# Changing a helical minibinder against a Granulibacter protein

An arginine in a loop near the target's N terminus lies against both helices of the starting binder. The target is a cytosolic protein from Granulibacter bethesdensis, possibly a single domain, and the binder has 68 residues.

Target: MHPFRTRPEMSTAPTLLHIISPEDWQNALKEGCYAPPGLEREGFIHLCTPEQLSFVLRLHYPDQDGLLLLSLSADDLSALLRWEVSEPDQPPFPHLYGALRTDHVLSIRPVTPQDRV

Starting binder: SEEEEIERGERILERISEYYERLFEELAAKASSEEEKRAIRRAINRILNVVDLLLVMLYMRKEELRRQ

The two are predicted to dock like this:
């Protein structure tokens, strides 16, 4: 049995993803929210769709082990969510304009080698 | 062995996760509004997100042992 079975979906909205280190996620759980340094610098947190995941991993996280993948509902985030072009030949990426509340996370799992293909 | 201890921990955490999903279902069935259901889901998820992190840490340790 795989230990990472997804929980039943409560929403029909698209799933959005965020890549985070275990250390950053542990700290976010203690605080109740996740506000990485890039949020202050850029004004938003980078998210991606499942279809964009392999691209993001190859471009920004080459050969990094031990990463976690957070699953989020676009409906829960809609008030702060903007879709913006970040890479010239890619569809727009979802950007979250605010800290991520940890109780908005639907599930977590490890990033796997299959995610990179 | 350490792998057997890890697998026992995984089974315990999975039962805890199942318990809280059942609790969500029971409380949501009695909820008077969609707002109340979402509040119940968020409260349950605070617990389950810790459980999920522990499962991930055990999974990563088990994979490390298998590479030895």
């Amino acid at each position: 049995m795989h230990p990472f079975r997804t929980r039943p979906e409560m929403s029909t909205a698209p799933t959005l993803l965020h890549i985070i280190s275990p250390e950053d996620w542990q700290n976010a759980l203690k605080e109740g929210c996740y506000a990485p340094p890039g949020l202050e610098r850029e004004g938003f947190i980078h998210l991606c769709t499942p279809e964009q995941l392999s691209f993001v991993l190859r471009l920004h996280y080459p050969d990094q082990d031990g990463l976690l993948l957070l699953s989020l509902s676009a409906d829960d985030l809609s008030a702060l969510l903007r879709w913006e072009v970040s890479e010239p030949d890619q569809p727009p990426f979802p950007h979250l304009y605010g800290a991520l509340r940890t109780d908005h996370v639907l599930s977590i799992r490890p990033v796997t080698p299959q995610d990179r293909v | 062995s350490e792998e057997e201890e890890i697998e026992r921990g995984e089974r315990i955490l999975e039962r805890i996760s199942e318990y809280y999903e059942r609790l969500f279902e029971e409380l949501a069935a009695k909820a008077s509004s969609e707002e109340e259901k979402r509040a119940i889901r968020r409260a349950i998820n605070r617990i389950l997100n810790v459980v999920d992190l522990l499962l991930v840490m055990l999974y990563m340790r088990k994979e490390e042992l298998r590479r030895q």

All structures and outcomes here are computed, not measured. Each step changes the reference, the best design so far. Changed residues are always the binder's, and their contact partners the target's.

## Step 1: glutamate 21 to leucine, leucine 48 to threonine

Problem. Glu21 in helix 1 forms a salt bridge with target Arg7, and Leu48 in helix 2 packs against that arginine. How does replacing both fare?

Solution. The variant underperforms in silico, with no reliable placement. Arg7 probably misses its charge partner, its nonpolar support, or both.

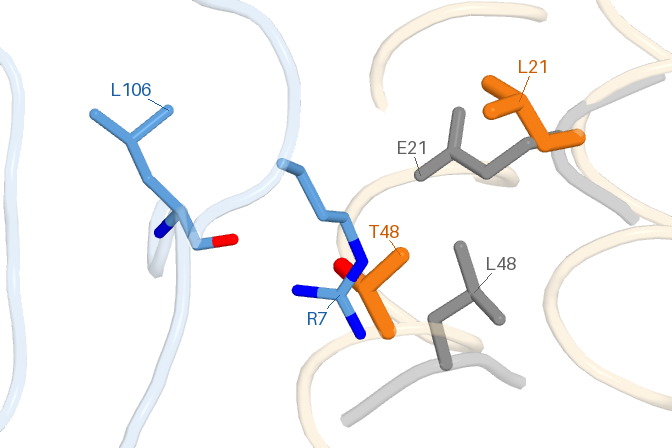
Glutamate 21 to leucine and leucine 48 to threonine near target Arg7 and Leu106, overlaid on the reference pose, with old side chains gray, new ones orange and target residues blue. Here and below, any dashes link polar atoms that lie close in one sampled model; the discussion ignores those that don't recur across predictions.

## Step 2: arginine 46 to histidine

Problem. Arg46 in helix 2 pairs with target Asp103 but sits near the positive Arg101. What does histidine do?

Solution. The change is predicted to be neutral. His46 only grazes Leu29 and Thr102, and binder Asn45 loses its backbone hydrogen bond to Val105. Reduced repulsion may offset the lost attraction.

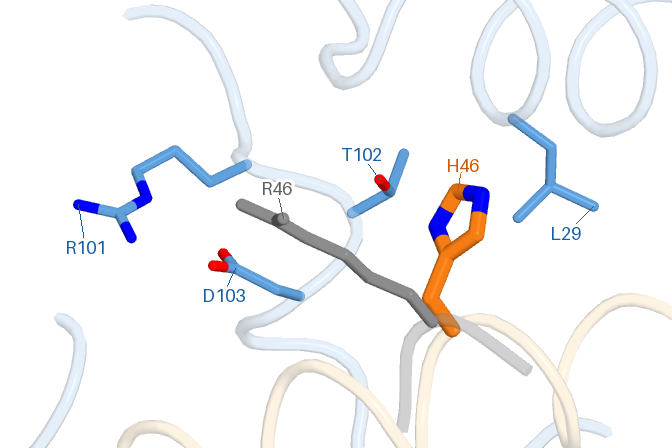
Arginine 46 to histidine, with target Arg101, Thr102 and Asp103.

## Step 3: asparagine 49 to tyrosine, leucine 53 to glutamine

Problem. In mid-helix 2, Asn49 hydrogen-bonds to the backbone of target Thr102 and Val105, while Leu53 rests on Trp25, Gln26 and Ile108. What follows?

Solution. The calculation disfavors the pair and finds no convincing pose. Tyrosine may be too bulky, or glutamine too polar for this largely hydrophobic patch.

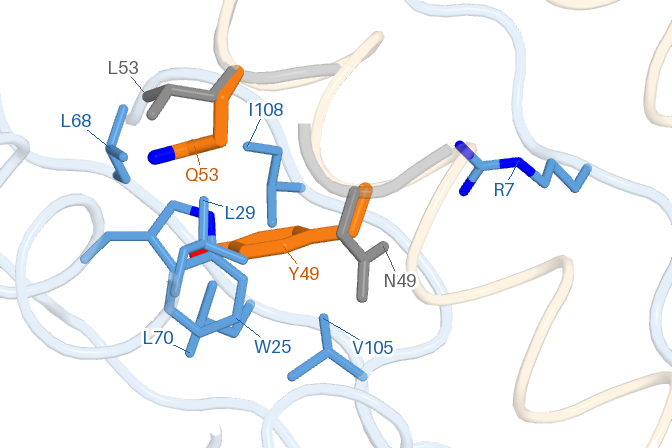
Asparagine 49 to tyrosine and leucine 53 to glutamine, overlaid on the reference pose near target Trp25, Val105 and Ile108.

## Step 4: tyrosine 59 to tryptophan

Problem. Late in helix 2, Tyr59 covers target Pro3, Phe4 and Pro110. Does a larger ring matter?

Solution. Predicted affinity is about the same. Trp59 keeps only Pro110, and binder Val56 leaves Arg109, so the extra bulk apparently adds nothing.

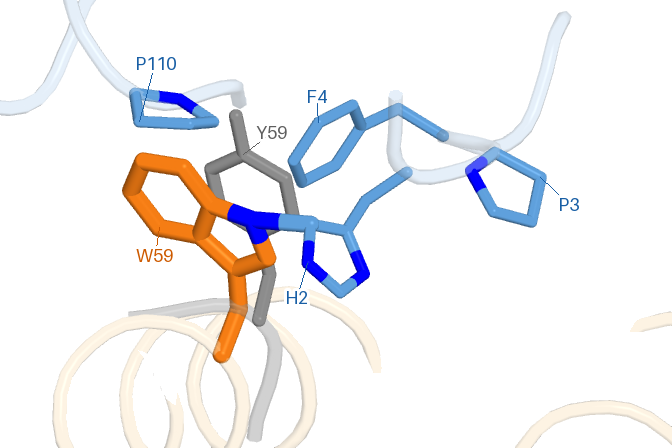
Tyrosine 59 to tryptophan, with target Pro3, Phe4 and Pro110.

## Step 5: tyrosine 59 to valine

Problem. What if a small, branched side chain takes the same tyrosine's place?

Solution. The prediction is again level. Val59 retains Pro3 and Phe4, suggesting that partial coverage suffices here.

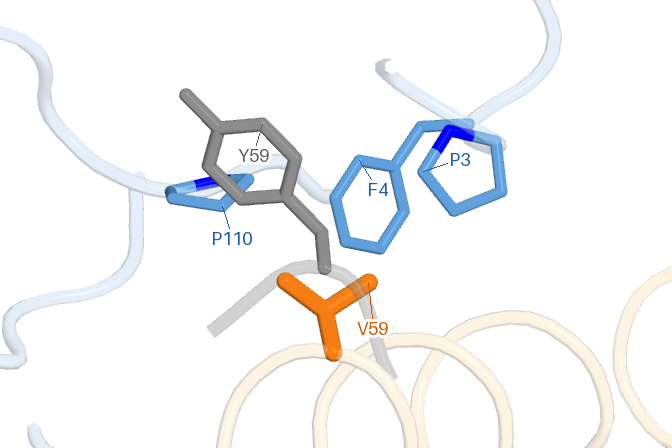
Tyrosine 59 to valine, with target Pro3, Phe4 and Pro110.

## Step 6: phenylalanine 24 to leucine, leucine 53 to isoleucine

Problem. Phe24 in helix 1 touches target Met10, and Leu53 lies on the Trp25 patch. How do two conservative changes fare?

Solution. They come out behind in the prediction, and the binder's position is uncertain. Both remain hydrophobic, so shape may matter at either site.

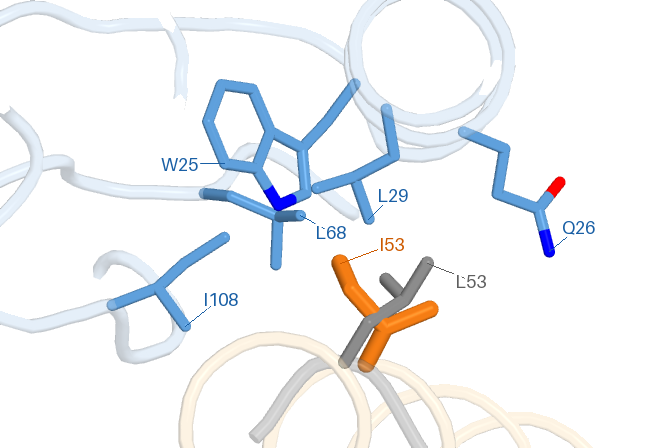
Leucine 53 to isoleucine, with target Trp25, Gln26 and Ile108.

## Step 7: glutamate 2 to leucine, leucine 55 to alanine

Problem. Glu2, at the start of helix 1, has no steady partner, and Leu55 in helix 2 meets target Phe4. What results?

Solution. The pair is neutral in silico. Ala55 still reaches Phe4, which may explain the tolerance. Leu2 has no lasting contact, and binder Leu48 picks up Arg5.

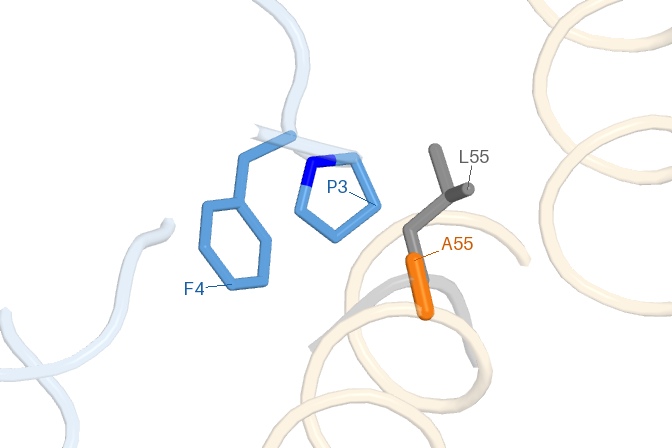
Leucine 55 to alanine, with target Pro3 and Phe4.

## Step 8: arginine 41 to methionine, aspartate 52 to isoleucine

Problem. In helix 2, Arg41 brushes target Arg7 and Met10, while Asp52 bridges to Arg7 and touches Ile108. What happens with both uncharged?

Solution. Predicted affinity is lower, and no dependable pose emerges. Removing the salt bridge is a plausible cause, though neither change is tested alone.

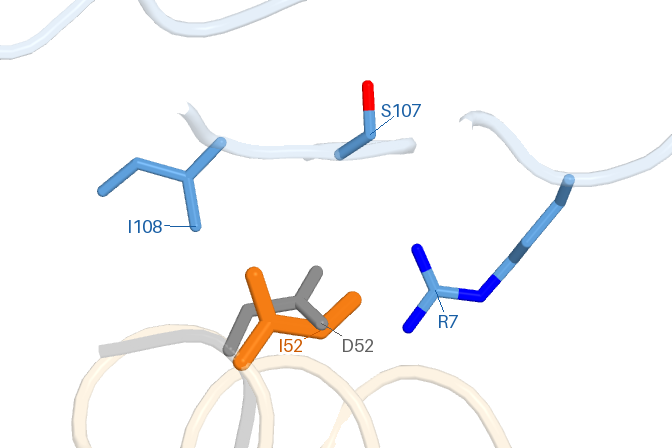
Aspartate 52 to isoleucine, with target Arg7 and Ile108.

## Step 9: valine 50 to proline

Problem. Val50, midway along helix 2, makes only glancing contact with target Leu29. What does proline do?

Solution. It outperforms the reference in silico by a wide margin and is carried forward. Pro50 still just grazes Leu29. Elsewhere, binder Arg38 gains a salt bridge to Asp76, Arg41 packs against Arg7 and Met60 reaches Pro110, while Leu48 and Asn49 lose packing on Arg7 and Val105, respectively. Proline lacks a backbone NH and often bends helices, so it may reseat this one. Its own contact does not explain the gain.

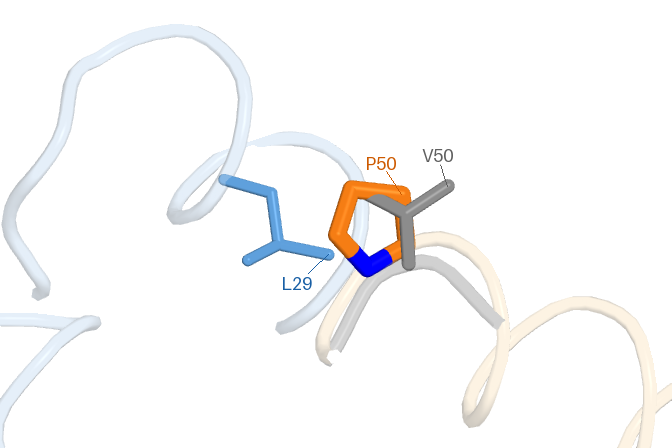
Valine 50 to proline, with target Leu29.

## Step 10: arginine 38 to alanine, arginine 46 to glutamine

Problem. Along helix 2, Arg38 pairs with target Asp75 and Asp76, and Arg46 with Asp103. What does removing both charges do?

Solution. It is predicted to be deleterious. Ala38 skims Met10, and Gln46 touches Asp103 without a salt bridge. Histidine was tolerated at 46 in an earlier reference, which hints that Arg38 matters more.

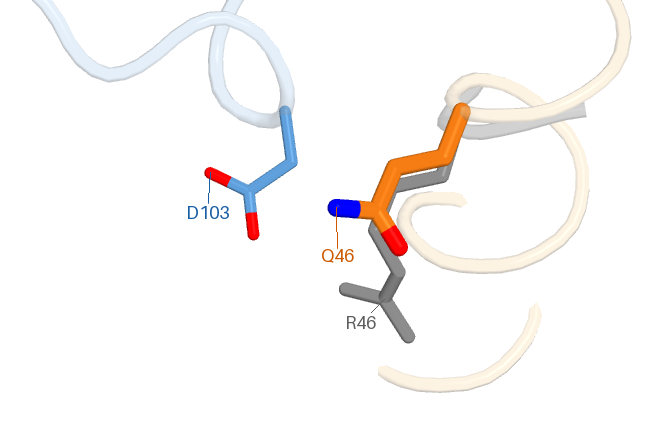
Arginine 46 to glutamine, with target Asp103.

## Step 11: valine 56 to leucine, tyrosine 59 to tryptophan

Problem. Val56 in helix 2 nestles among target Phe4, Leu68, Ile108, Arg109 and Pro110, and Tyr59 touches Phe4 and Pro110. How does enlarging both fare?

Solution. The variant comes out far behind in the prediction. Leu56 keeps only Leu68 and Pro110, Trp59 shifts to His2 and Pro3, and binder Met60 loses Gly66 and Pro110. Since tryptophan alone was neutral earlier, leucine probably fits poorly, at least beside it.

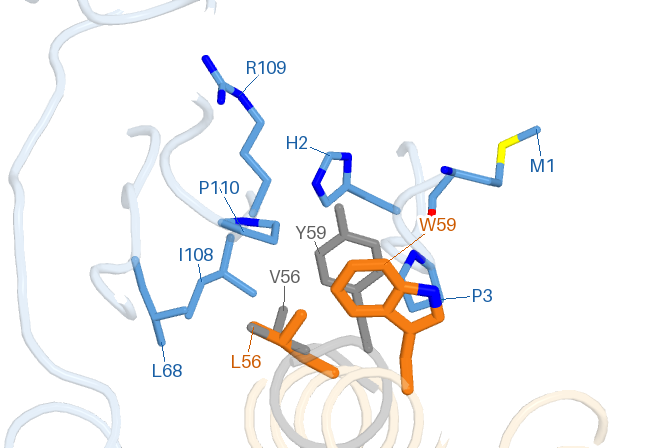
Valine 56 to leucine and tyrosine 59 to tryptophan, with target His2, Pro3, Leu68 and Pro110.

## Step 12: asparagine 45 to methionine, asparagine 49 to isoleucine

Problem. These helix 2 asparagines hydrogen-bond to the target backbone, Asn45 at Val105 and Asn49 at Thr102. What do nonpolar replacements do?

Solution. The calculation disfavors them. Met45 lies against Arg7, Met10 and Leu106, and Ile49 against Trp25, Val105, Ser107 and Ile108. That packing apparently cannot repay leaving backbone groups without polar partners.

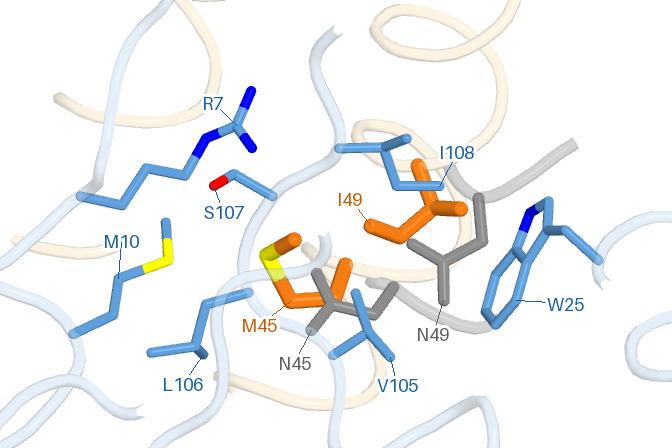
Asparagine 45 to methionine and asparagine 49 to isoleucine, with target Trp25, Val105 and Leu106.

## Step 13: glutamate 5 to leucine, arginine 42 to glutamate

Problem. Glu5 in helix 1 has no steady partner. Arg42 in helix 2 touches target Asp103 and His104, close to the like-charged Arg101. How does this pair fare?

Solution. Predicted affinity is higher, and the variant becomes the reference. Glu42 forms a salt bridge with Arg101 and a hydrogen bond with His104, despite the negative Asp103 nearby. Binder Leu48 regains Arg7, and Asn49 its bond to Val105. Leu5 has no lasting contact, so the charge reversal is the likelier cause, though it is not isolated.

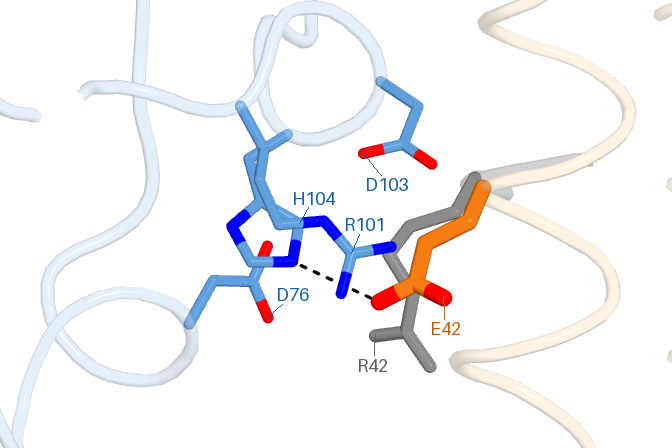
Arginine 42 to glutamate, with target Arg101, Asp103 and His104.

## Step 14: glutamate 21 to tryptophan, aspartate 52 to tryptophan

Problem. Both acids pair with target Arg7, and Glu21 also with Arg5. What do aromatic rings do here?

Solution. The design underperforms heavily in silico, without a trustworthy pose. Tryptophans can stack on arginine, but these remove both countercharges and may crowd the loop.

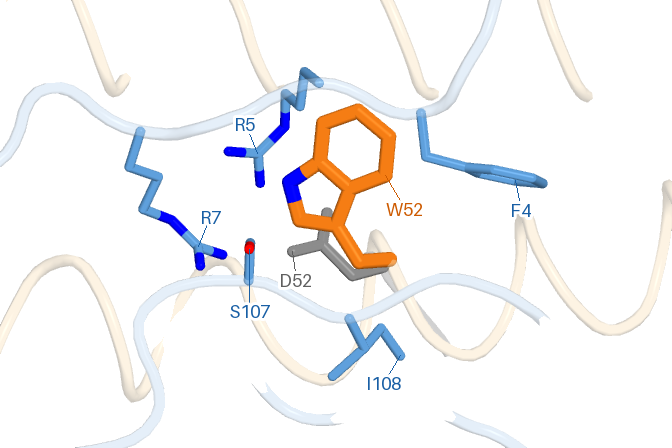
Aspartate 52 to tryptophan, overlaid on the reference pose near target Arg5, Arg7 and Ile108.

## Step 15: lysine 37 to methionine

Problem. Early in helix 2, Lys37 leans on target Met10. Does its charge matter?

Solution. The change is predicted to be neutral. Met37 keeps that contact, suggesting that a flexible chain is enough, while binder Val56 loses Arg109.

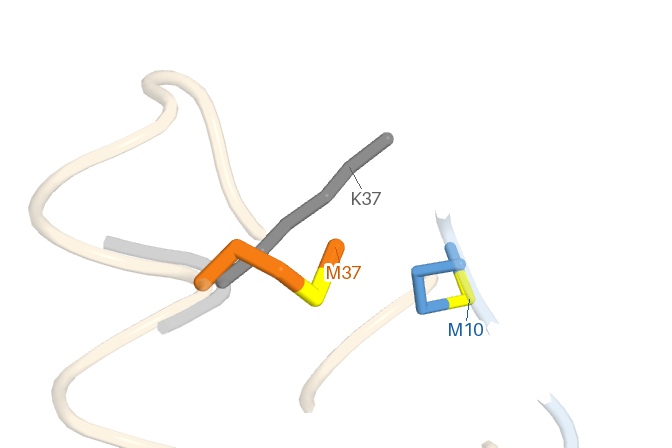
Lysine 37 to methionine, with target Met10.

## Step 16: serine 17 to aspartate

Problem. Ser17 in helix 1 just reaches target Arg5. What does an acid do there?

Solution. The calculation shows no real difference. Asp17 grazes Arg5 and Arg7, perhaps too distantly for a salt bridge.

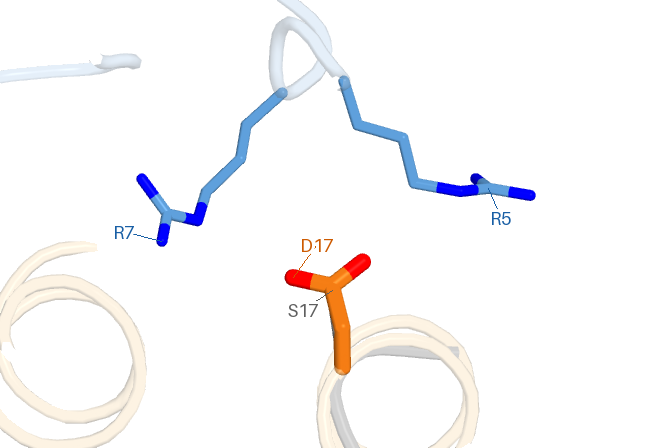
Serine 17 to aspartate, with target Arg5 and Arg7.

## What this target wants

The best design is that of step 13, carrying valine 50 to proline, glutamate 5 to leucine and arginine 42 to glutamate. It comes out far ahead of the start in the prediction, with a confidently modelled interface.

Final binder: SEEELIERGERILERISEYYERLFEELAAKASSEEEKRAIREAINRILNPVDLLLVMLYMRKEELRRQ

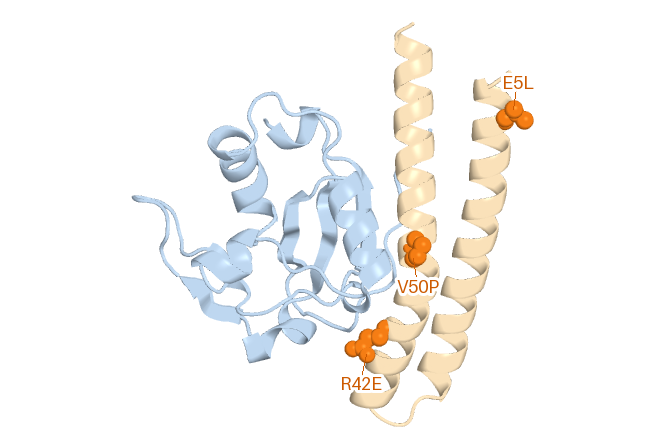
The final complex, with the target pale blue, the binder pale orange and side chains that differ from the start as orange spheres.

The predictions favor acids at binder positions 21 and 52 around target Arg7, glutamate at 42 facing Arg101 and His104, and arginine at 38 facing Asp76. They favor asparagines at 45 and 49 for the target backbone, leucine at 53 on Trp25, and compact valine at 56 between Phe4 and Ile108. Proline at 50 brings the one large gain from a single change, for uncertain reasons. Binder positions 17, 37, 46, 55 and 59 tolerate some variation.

The calculations argue against stripping Arg7 of its acids, trading backbone hydrogen bonds for nonpolar bulk, and enlarging positions 56 and 59 together. These warnings come from paired changes, so each residue's share remains uncertain.